Biochemist: The target is a YdhG-like domain-containing protein from Bacteroidota: MPAFKLYGNLVYFAGYKNHVGFYPGAGGIAEFKKELSIYKSAKGSVQFPLDKPLPLTLITKIVQFRVKQNEEKEKKKTLRTCLKGHQYYKTSDCPTCPICEKEHKPTEGFLSLLAAPARRALENKGIKTLQQLAKFTEKEILALHGMGPGSLPKLRTSLTKEKLSFKK

The starting nanobody, numbered sequentially along its chain: QVQLVESGGGLVQPGRSLRLSCAASGYTYESILEAWYRQAPGKQRELVASILILDITRYADSVKGRFTISRDNGKNTVYLQMNSLKPEDTAVYYCNVDFNGYWGQGTQVTVSS

A model of the two together, with the target as the first chain:
Amino acid sequence: MPAFKLYGNLVYFAGYKNHVGFYPGAGGIAEFKKELSIYKSAKGSVQFPLDKPLPLTLITKIVQFRVKQNEEKEKKKTLRTCLKGHQYYKTSDCPTCPICEKEHKPTEGFLSLLAAPARRALENKGIKTLQQLAKFTEKEILALHGMGPGSLPKLRTSLTKEKLSFKK
Amino acid sequence: QVQLVESGGGLVQPGRSLRLSCAASGYTYESILEAWYRQAPGKQRELVASILILDITRYADSVKGRFTISRDNGKNTVYLQMNSLKPEDTAVYYCNVDFNGYWGQGTQVTVSS
Repeated sequence: MPAFKLYGNLVYFAGYKNHVGFYPGAGGIAEFKKELSIYKSAKGSVQFPLDKPLPLTLITKIVQFRVKQNEEKEKKKTLRTCLKGHQYYKTSDCPTCPICEKEHKPTEGFLSLLAAPARRALENKGIKTLQQLAKFTEKEILALHGMGPGSLPKLRTSLTKEKLSFKK
Repeated sequence: QVQLVESGGGLVQPGRSLRLSCAASGYTYESILEAWYRQAPGKQRELVASILILDITRYADSVKGRFTISRDNGKNTVYLQMNSLKPEDTAVYYCNVDFNGYWGQGTQVTVSS
């Protein structure tokens, strides 16, 4: 059965031989655990027997709860415009424009081998070439914000290919 | 027991419109979910449109933007407005309420030039 959507997945129902399966998600089940206690249930689902009336008032309340949850999530998304005029949605106050980040990601060279935090750490320190990188110790590089130890093997390999090494 | 009677089908030319009706009756008529299905010859019955409480709707991709499901709670009736009909919309159309095991006779829709 396809799911009903409102700003994302809302609820869905499935018809079975002897019951209806109702899938409001784990939050919907947990919020109404007391009222649902007389039915067979799992973390994200509940079964309503077909030989008895469906509990319309209860189901309506659960759907209303899920609508409210999805509306609150949508309100937290904000449309942002970066300094270059790109428009994008973010759910936080993070200033990073994903379109600008993609445009600045190098397509080749040793910086292209790094995850974005590590690449930005080197760029912010003014390190754009392997010759510049070789002027620093591994300890100094690991001290940069955003630089994790998993990046060091990639940097060592890149330096070695150019007959360079970190400063001693 | 809920009884369902579909009506409003017919033969129409491509690009025209039809409005299907589903009249429901029974002991208690409050529903969570009403749906329209269709079945073309030799094919499985497929969900076309559904309407949930609070008038939250869902459509098959093949009909989205052309078909509109609605209901009149005062008349216990569900409608399917079918605009811009295409030959591939040709089928017997059925309605269903709350996944009950009861299916009506359906109403034939034929779209042909």

Structural biologist: All structures and binding outcomes here are computed, and none has been checked by experiment.

Biochemist: The binder's Ile53, in CDR2, rests against Thr60 and Val63 on a target helix. Is predicted binding improved by tyrosine in place of Ile53?

Structural biologist: It appears not; binding worsens, and the nanobody has no reliable placement. The large ring may not fit against the helix.

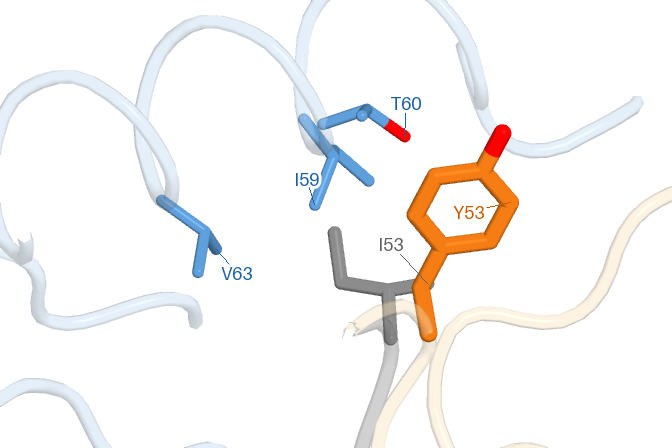
Tyrosine in place of Ile53, overlaid on the earlier pose near target Ile59, Thr60 and Val63, with the old side chain gray, the new one orange and target residues blue. The close-ups each come from a single predicted structure, whose polar contacts are dashed; some don't hold up in repeat predictions, and the text doesn't count them.

Biochemist: Next comes threonine in place of Ile53, with valine in place of Leu33, a CDR1 residue touching the target's Phe4. Should this be considered a gain-of-binding variant?

Structural biologist: No, it is predicted to lose binding, and its pose is uncertain. Both edits remove nonpolar surface, so either could be responsible.

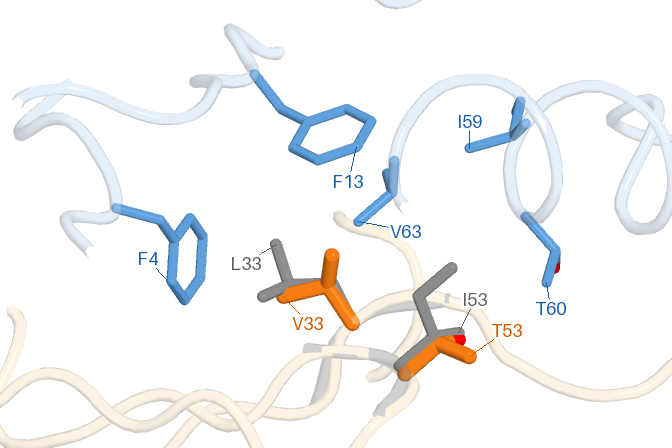
Threonine in place of Ile53 and valine in place of Leu33, overlaid on the earlier pose near target Phe4, Phe13, Thr60 and Val63.

Biochemist: In CDR3, Phe99 lies on the target's Phe13, Gly15 and Val20. Good or bad for binding: isoleucine in place of Phe99, with valine in place of Ile53?

Structural biologist: Bad, by prediction, with no trustworthy pose. Smaller side chains might leave gaps, but the two effects can't be separated.

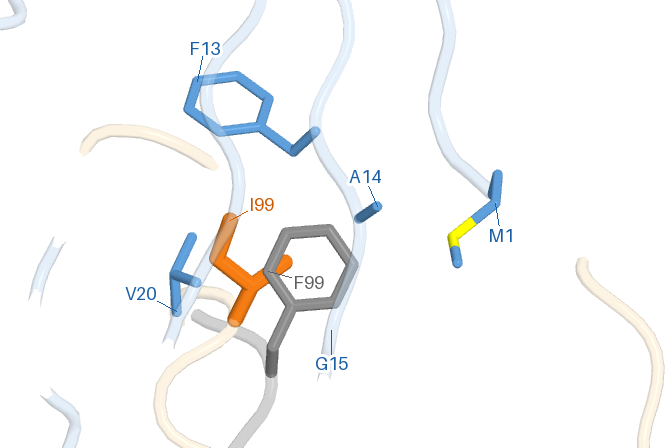
Isoleucine in place of Phe99, beside target Phe13, Ala14, Gly15 and Val20.

Biochemist: Ser50 in CDR2 touches the target's Phe4, and Asp98 in CDR3 touches the target's Leu54. Is the binder improved by methionine in place of both?

Structural biologist: It appears not; predicted binding worsens and the placement is doubtful. Crowding by either longer side chain is possible.

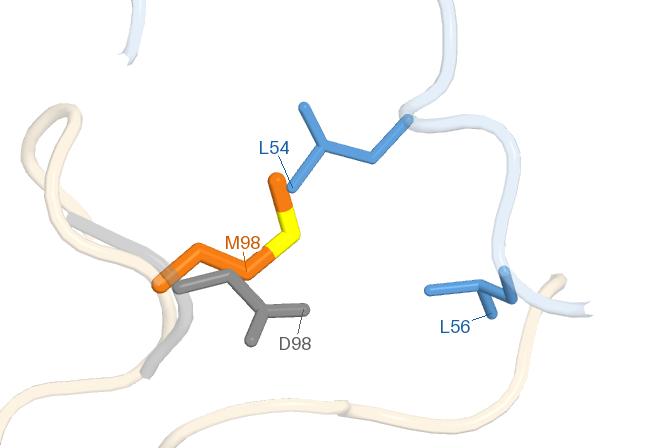
Methionine in place of Asp98, overlaid on the earlier pose near target Leu54 and Leu56.

Biochemist: Glu30, in CDR1, just grazes the target's Leu56. Does valine in place of Glu30, paired with isoleucine in place of Phe99, count as a gain of binding?

Structural biologist: No, the prediction is a loss, again without a dependable pose. Both variants carrying Ile99 fare worse, which hints that the ring matters, though neither isolates it.

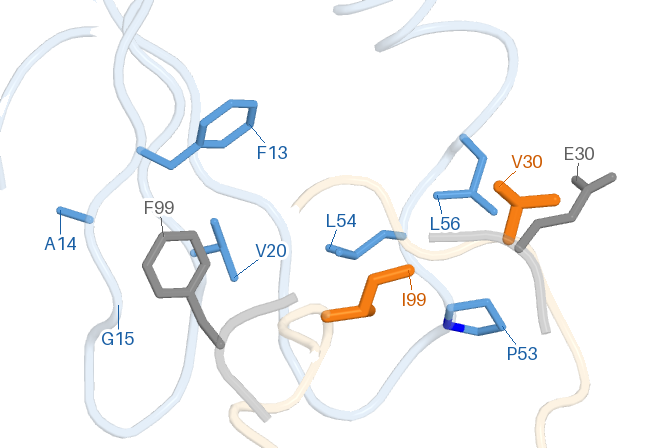
Isoleucine in place of Phe99 and valine in place of Glu30, overlaid on the earlier pose near target Phe13, Val20 and Leu56.

Biochemist: Leu52, in CDR2, contacts Phe4 and Phe13 on the target's strands. Good or bad for binding: methionine in place of Leu52?

Structural biologist: Good, in the prediction, and this becomes the working design. Met52 keeps both contacts and adds the target's Val11 and Val63, while the binder's Ile53 gains target Ile59. A slender, flexible chain probably reaches further between strands and helix.

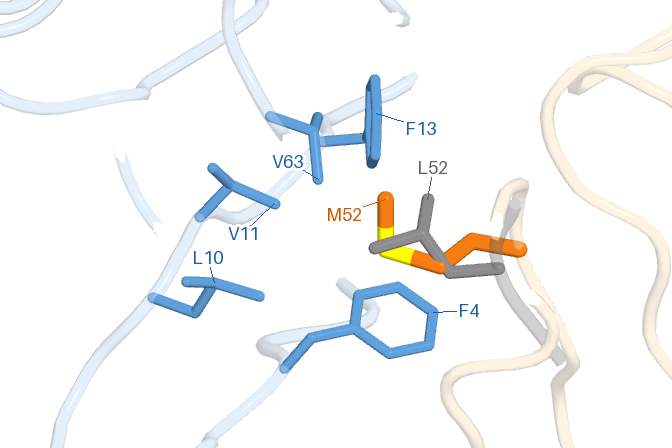
Methionine in place of Leu52, among target Phe4, Leu10, Val11, Phe13 and Val63.

Biochemist: Tyr29, in CDR1, has no lasting contact with the target. Is the working design improved by phenylalanine in place of Tyr29?

Structural biologist: It appears not; computed binding worsens. Phe29 makes no steady contact either, so the interface doesn't explain the loss.

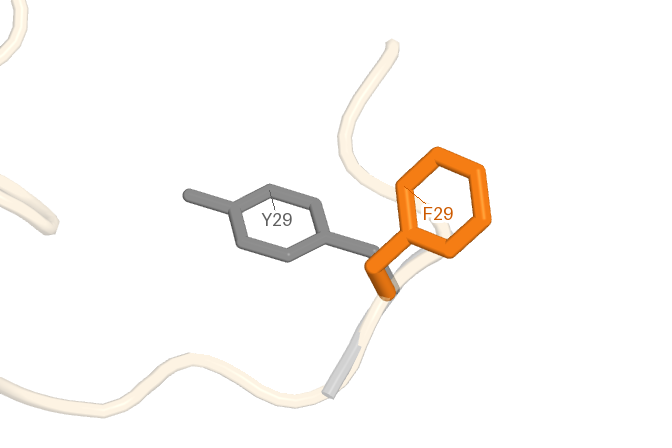
Phenylalanine in place of Tyr29, with no target residue close enough to draw.

Biochemist: Arg58, in CDR2, touches the target's Ala3 and Phe4 and hydrogen-bonds to the Ala3 backbone. Should serine in place of Arg58 be considered a gain-of-binding variant?

Structural biologist: Yes, the predicted gain is large, and serine joins the working design. It keeps the hydrogen bond and the Phe4 contact, giving up only the packing against Ala3. Perhaps it offers that bond without confining a long, charged side chain.

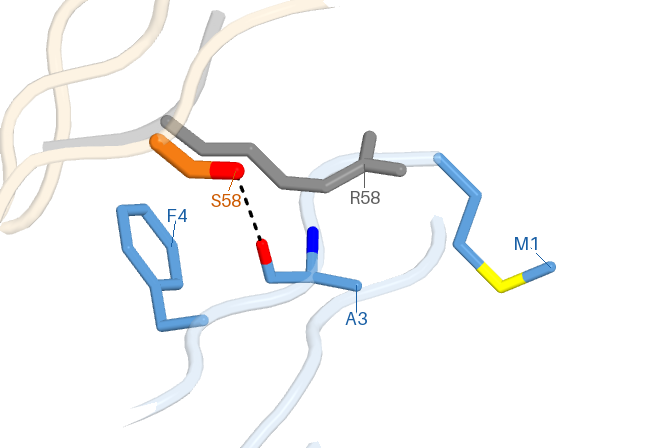
Serine in place of Arg58, beside target Met1, Ala3 and Phe4.

Biochemist: In CDR2, the binder's own Leu54 meets the target's Gln64, and Thr57 brushes target Phe4. Good or bad for binding: phenylalanine in place of Leu54, with glutamate in place of Thr57?

Structural biologist: Bad, by a wide predicted margin. Phe54 adds the target's Thr60 and Val63, Glu57 still only brushes Phe4, and framework Leu47 gains target Met1. But the binder's Glu30, Met52 and Ile53 lose the target's Leu56, Phe13 and Ile59, respectively. The ring may shift the binder, though the new charge could also be responsible.

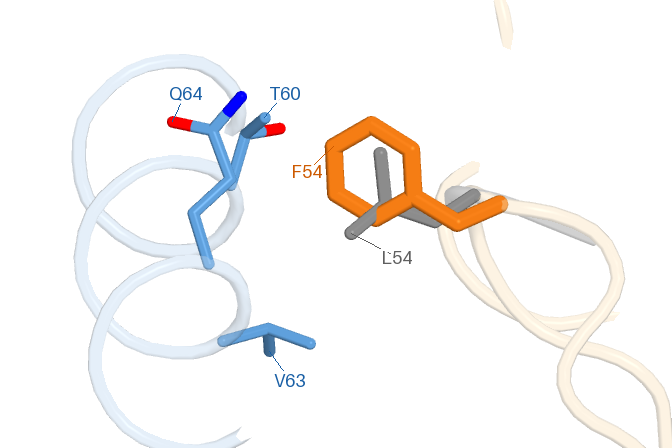
Phenylalanine in place of the binder's Leu54, near target Thr60, Val63 and Gln64.

Biochemist: Staying with that light touch on Phe4, is the binder improved by arginine in place of Thr57?

Structural biologist: It appears not; predicted binding hardly changes, so threonine stays. Arg57 also just skims Phe4, suggesting a peripheral position.

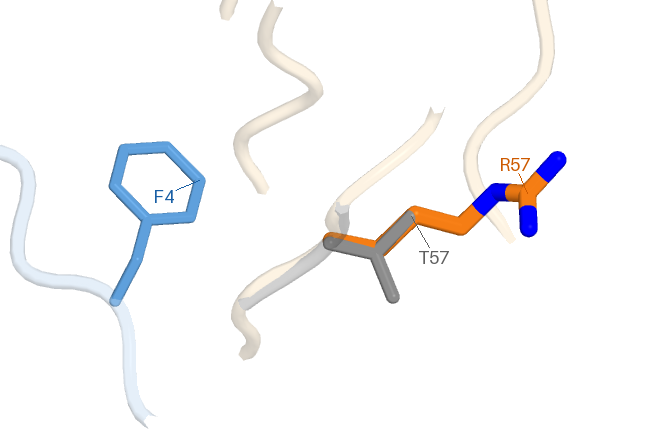
Arginine in place of Thr57, near target Phe4.

Biochemist: Ser31, in CDR1, makes only faint contact with the target's Leu56. Is threonine in place of Ser31 a gain-of-binding edit?

Structural biologist: No, it is predicted to be about neutral, and serine stays. The contact remains faint, so the extra methyl group probably buries little.

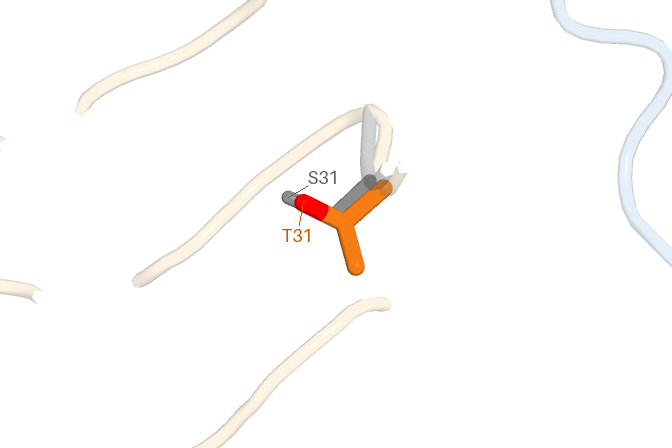
Threonine in place of Ser31, with no target residue close enough to draw.

Biochemist: Ile32, in CDR1, sits among the target's Phe13, Leu54, Leu56 and Ile59, while Asp55, in CDR2, has no steady partner. Good or bad for binding: leucine in place of Ile32, with asparagine in place of Asp55?

Structural biologist: Good, as modelled, and both enter the working design. Leu32 keeps the same partners, and Asn55 still has none. The target's Val63 gains the binder's Leu54 and loses Ile53, and Glu30 loosens from target Leu56. Leucine's branching may fit better, or removing a charge may help; neither edit can take the credit alone.

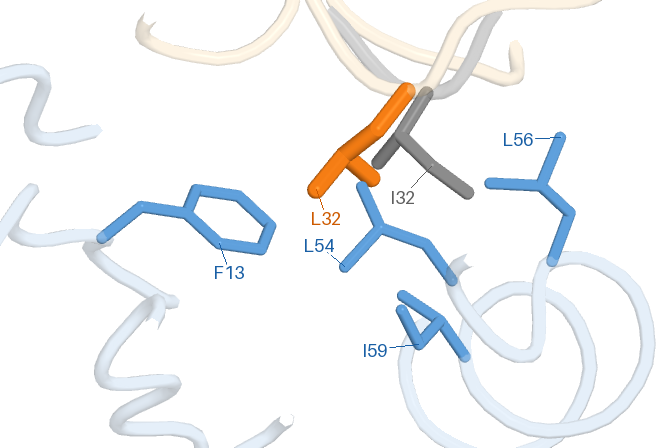
Leucine in place of Ile32, among target Phe13, Leu54, Leu56 and Ile59.

Biochemist: Met52 touches the target's Phe4, Val11, Phe13 and Val63, and Glu30 grazes target Leu56. Is the binder improved by phenylalanine in place of Met52, with glycine in place of Glu30?

Structural biologist: It appears not; predicted binding worsens sharply. Phe52 keeps methionine's partners, and Gly30 has no steady contact. Ile53 regains target Val63, but the binder's Leu32, Leu54 and Ile56 lose the target's Leu54, Val63 and Leu10, respectively. Either the bulky ring or a looser CDR1 could be the cause.

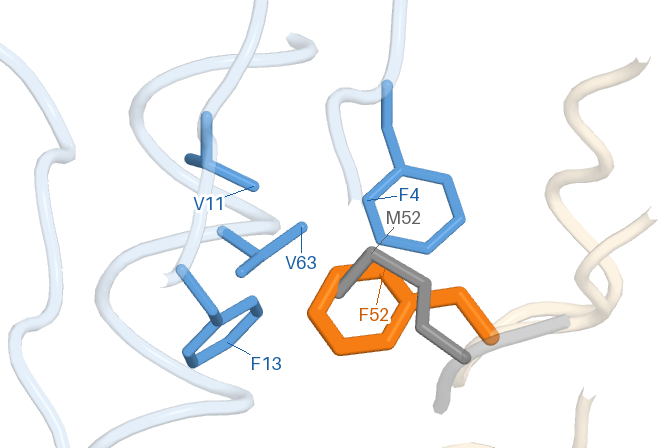
Phenylalanine in place of Met52, among target Phe4, Val11, Phe13 and Val63.

Biochemist: Should phenylalanine in place of Met52, on its own in that same pocket, be considered a gain-of-binding variant?

Structural biologist: No, the computed loss is again large, so this edit is enough without glycine. The ring keeps the same partners and Ile53 regains target Val63, but the binder's Leu54, Ile56 and Phe99 lose the target's Val63, Leu10 and Ala14, respectively. A rigid ring probably pushes neighboring contacts apart where methionine can bend to fit.

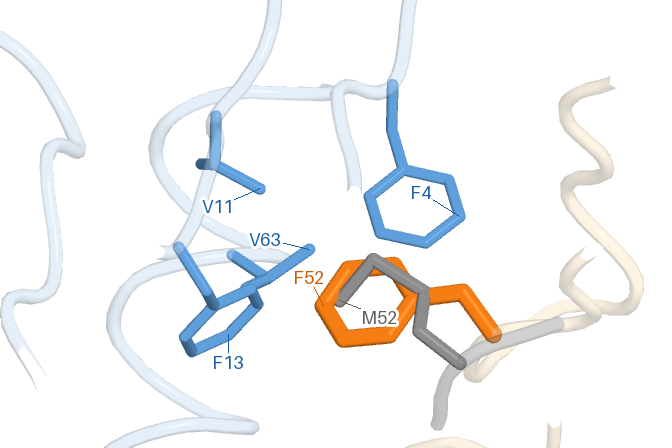
Phenylalanine in place of Met52 as a single edit, beside target Phe4, Val11, Phe13 and Val63.

Biochemist: Glu30 still only grazes the target's Leu56. Good or bad for binding: phenylalanine in place of Glu30?

Structural biologist: Bad, with a large predicted loss. Phe30 does settle against Leu56, so the contacts don't explain it. This edge position may prefer a polar side chain.

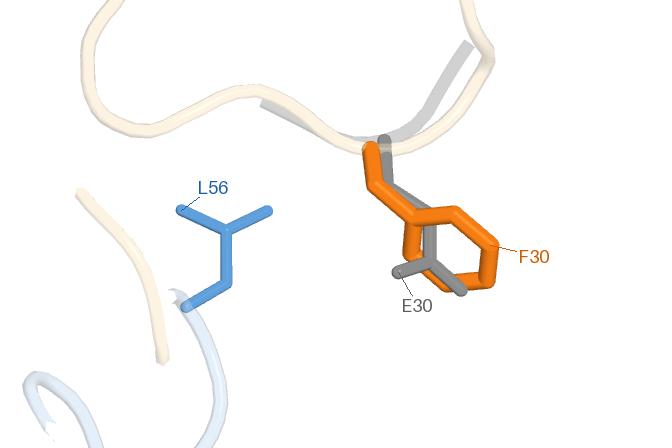
Phenylalanine in place of Glu30, beside target Leu56.

Biochemist: Which design is best overall?

Structural biologist: The working design with Leu32, Met52, Asn55 and Ser58. It has a confidently modelled interface and is predicted to bind far better than the start: QVQLVESGGGLVQPGRSLRLSCAASGYTYESLLEAWYRQAPGKQRELVASIMILNITSYADSVKGRFTISRDNGKNTVYLQMNSLKPEDTAVYYCNVDFNGYWGQGTQVTVSS

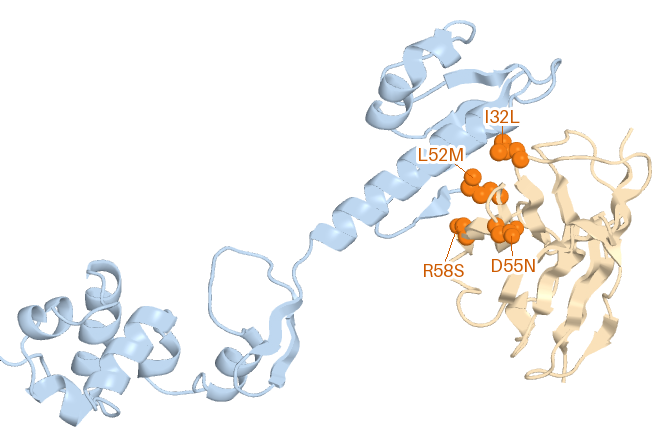
The final complex, with the target pale blue, the binder pale orange and the side chains that differ from the start as orange spheres.

Biochemist: What does this target want from a binder?

Structural biologist: The predictions favor close nonpolar packing across its strands and neighboring helix. At binder position 52, flexible methionine does best, bridging the target's Phe4, Val11, Phe13 and Val63. At 58, small, polar serine does far better than arginine while keeping the hydrogen bond to the target's Ala3 backbone.

Around these, the favored design has aliphatic side chains at 32, 53 and 54 against the helix, and Leu33, Ser50 and Ile56 around the target's Phe4. Framework Leu47 meets target Pro2, Asp98 meets target Leu54, and the Phe99 ring covers the target's Phe13, Ala14, Gly15 and Val20. Leu32 and Asn55 are supported only as a pair, while binder positions 31 and 57 tolerate threonine and arginine, respectively.

The predictions argue against phenylalanine at 30 or 52, tyrosine at 53 and removing the Tyr29 hydroxyl. Less certainly, since those edits come in pairs, they discourage shrinking Ile53 or Phe99 and enlarging the binder's Leu54. Added bulk is favored only where it fits without displacing its neighbors.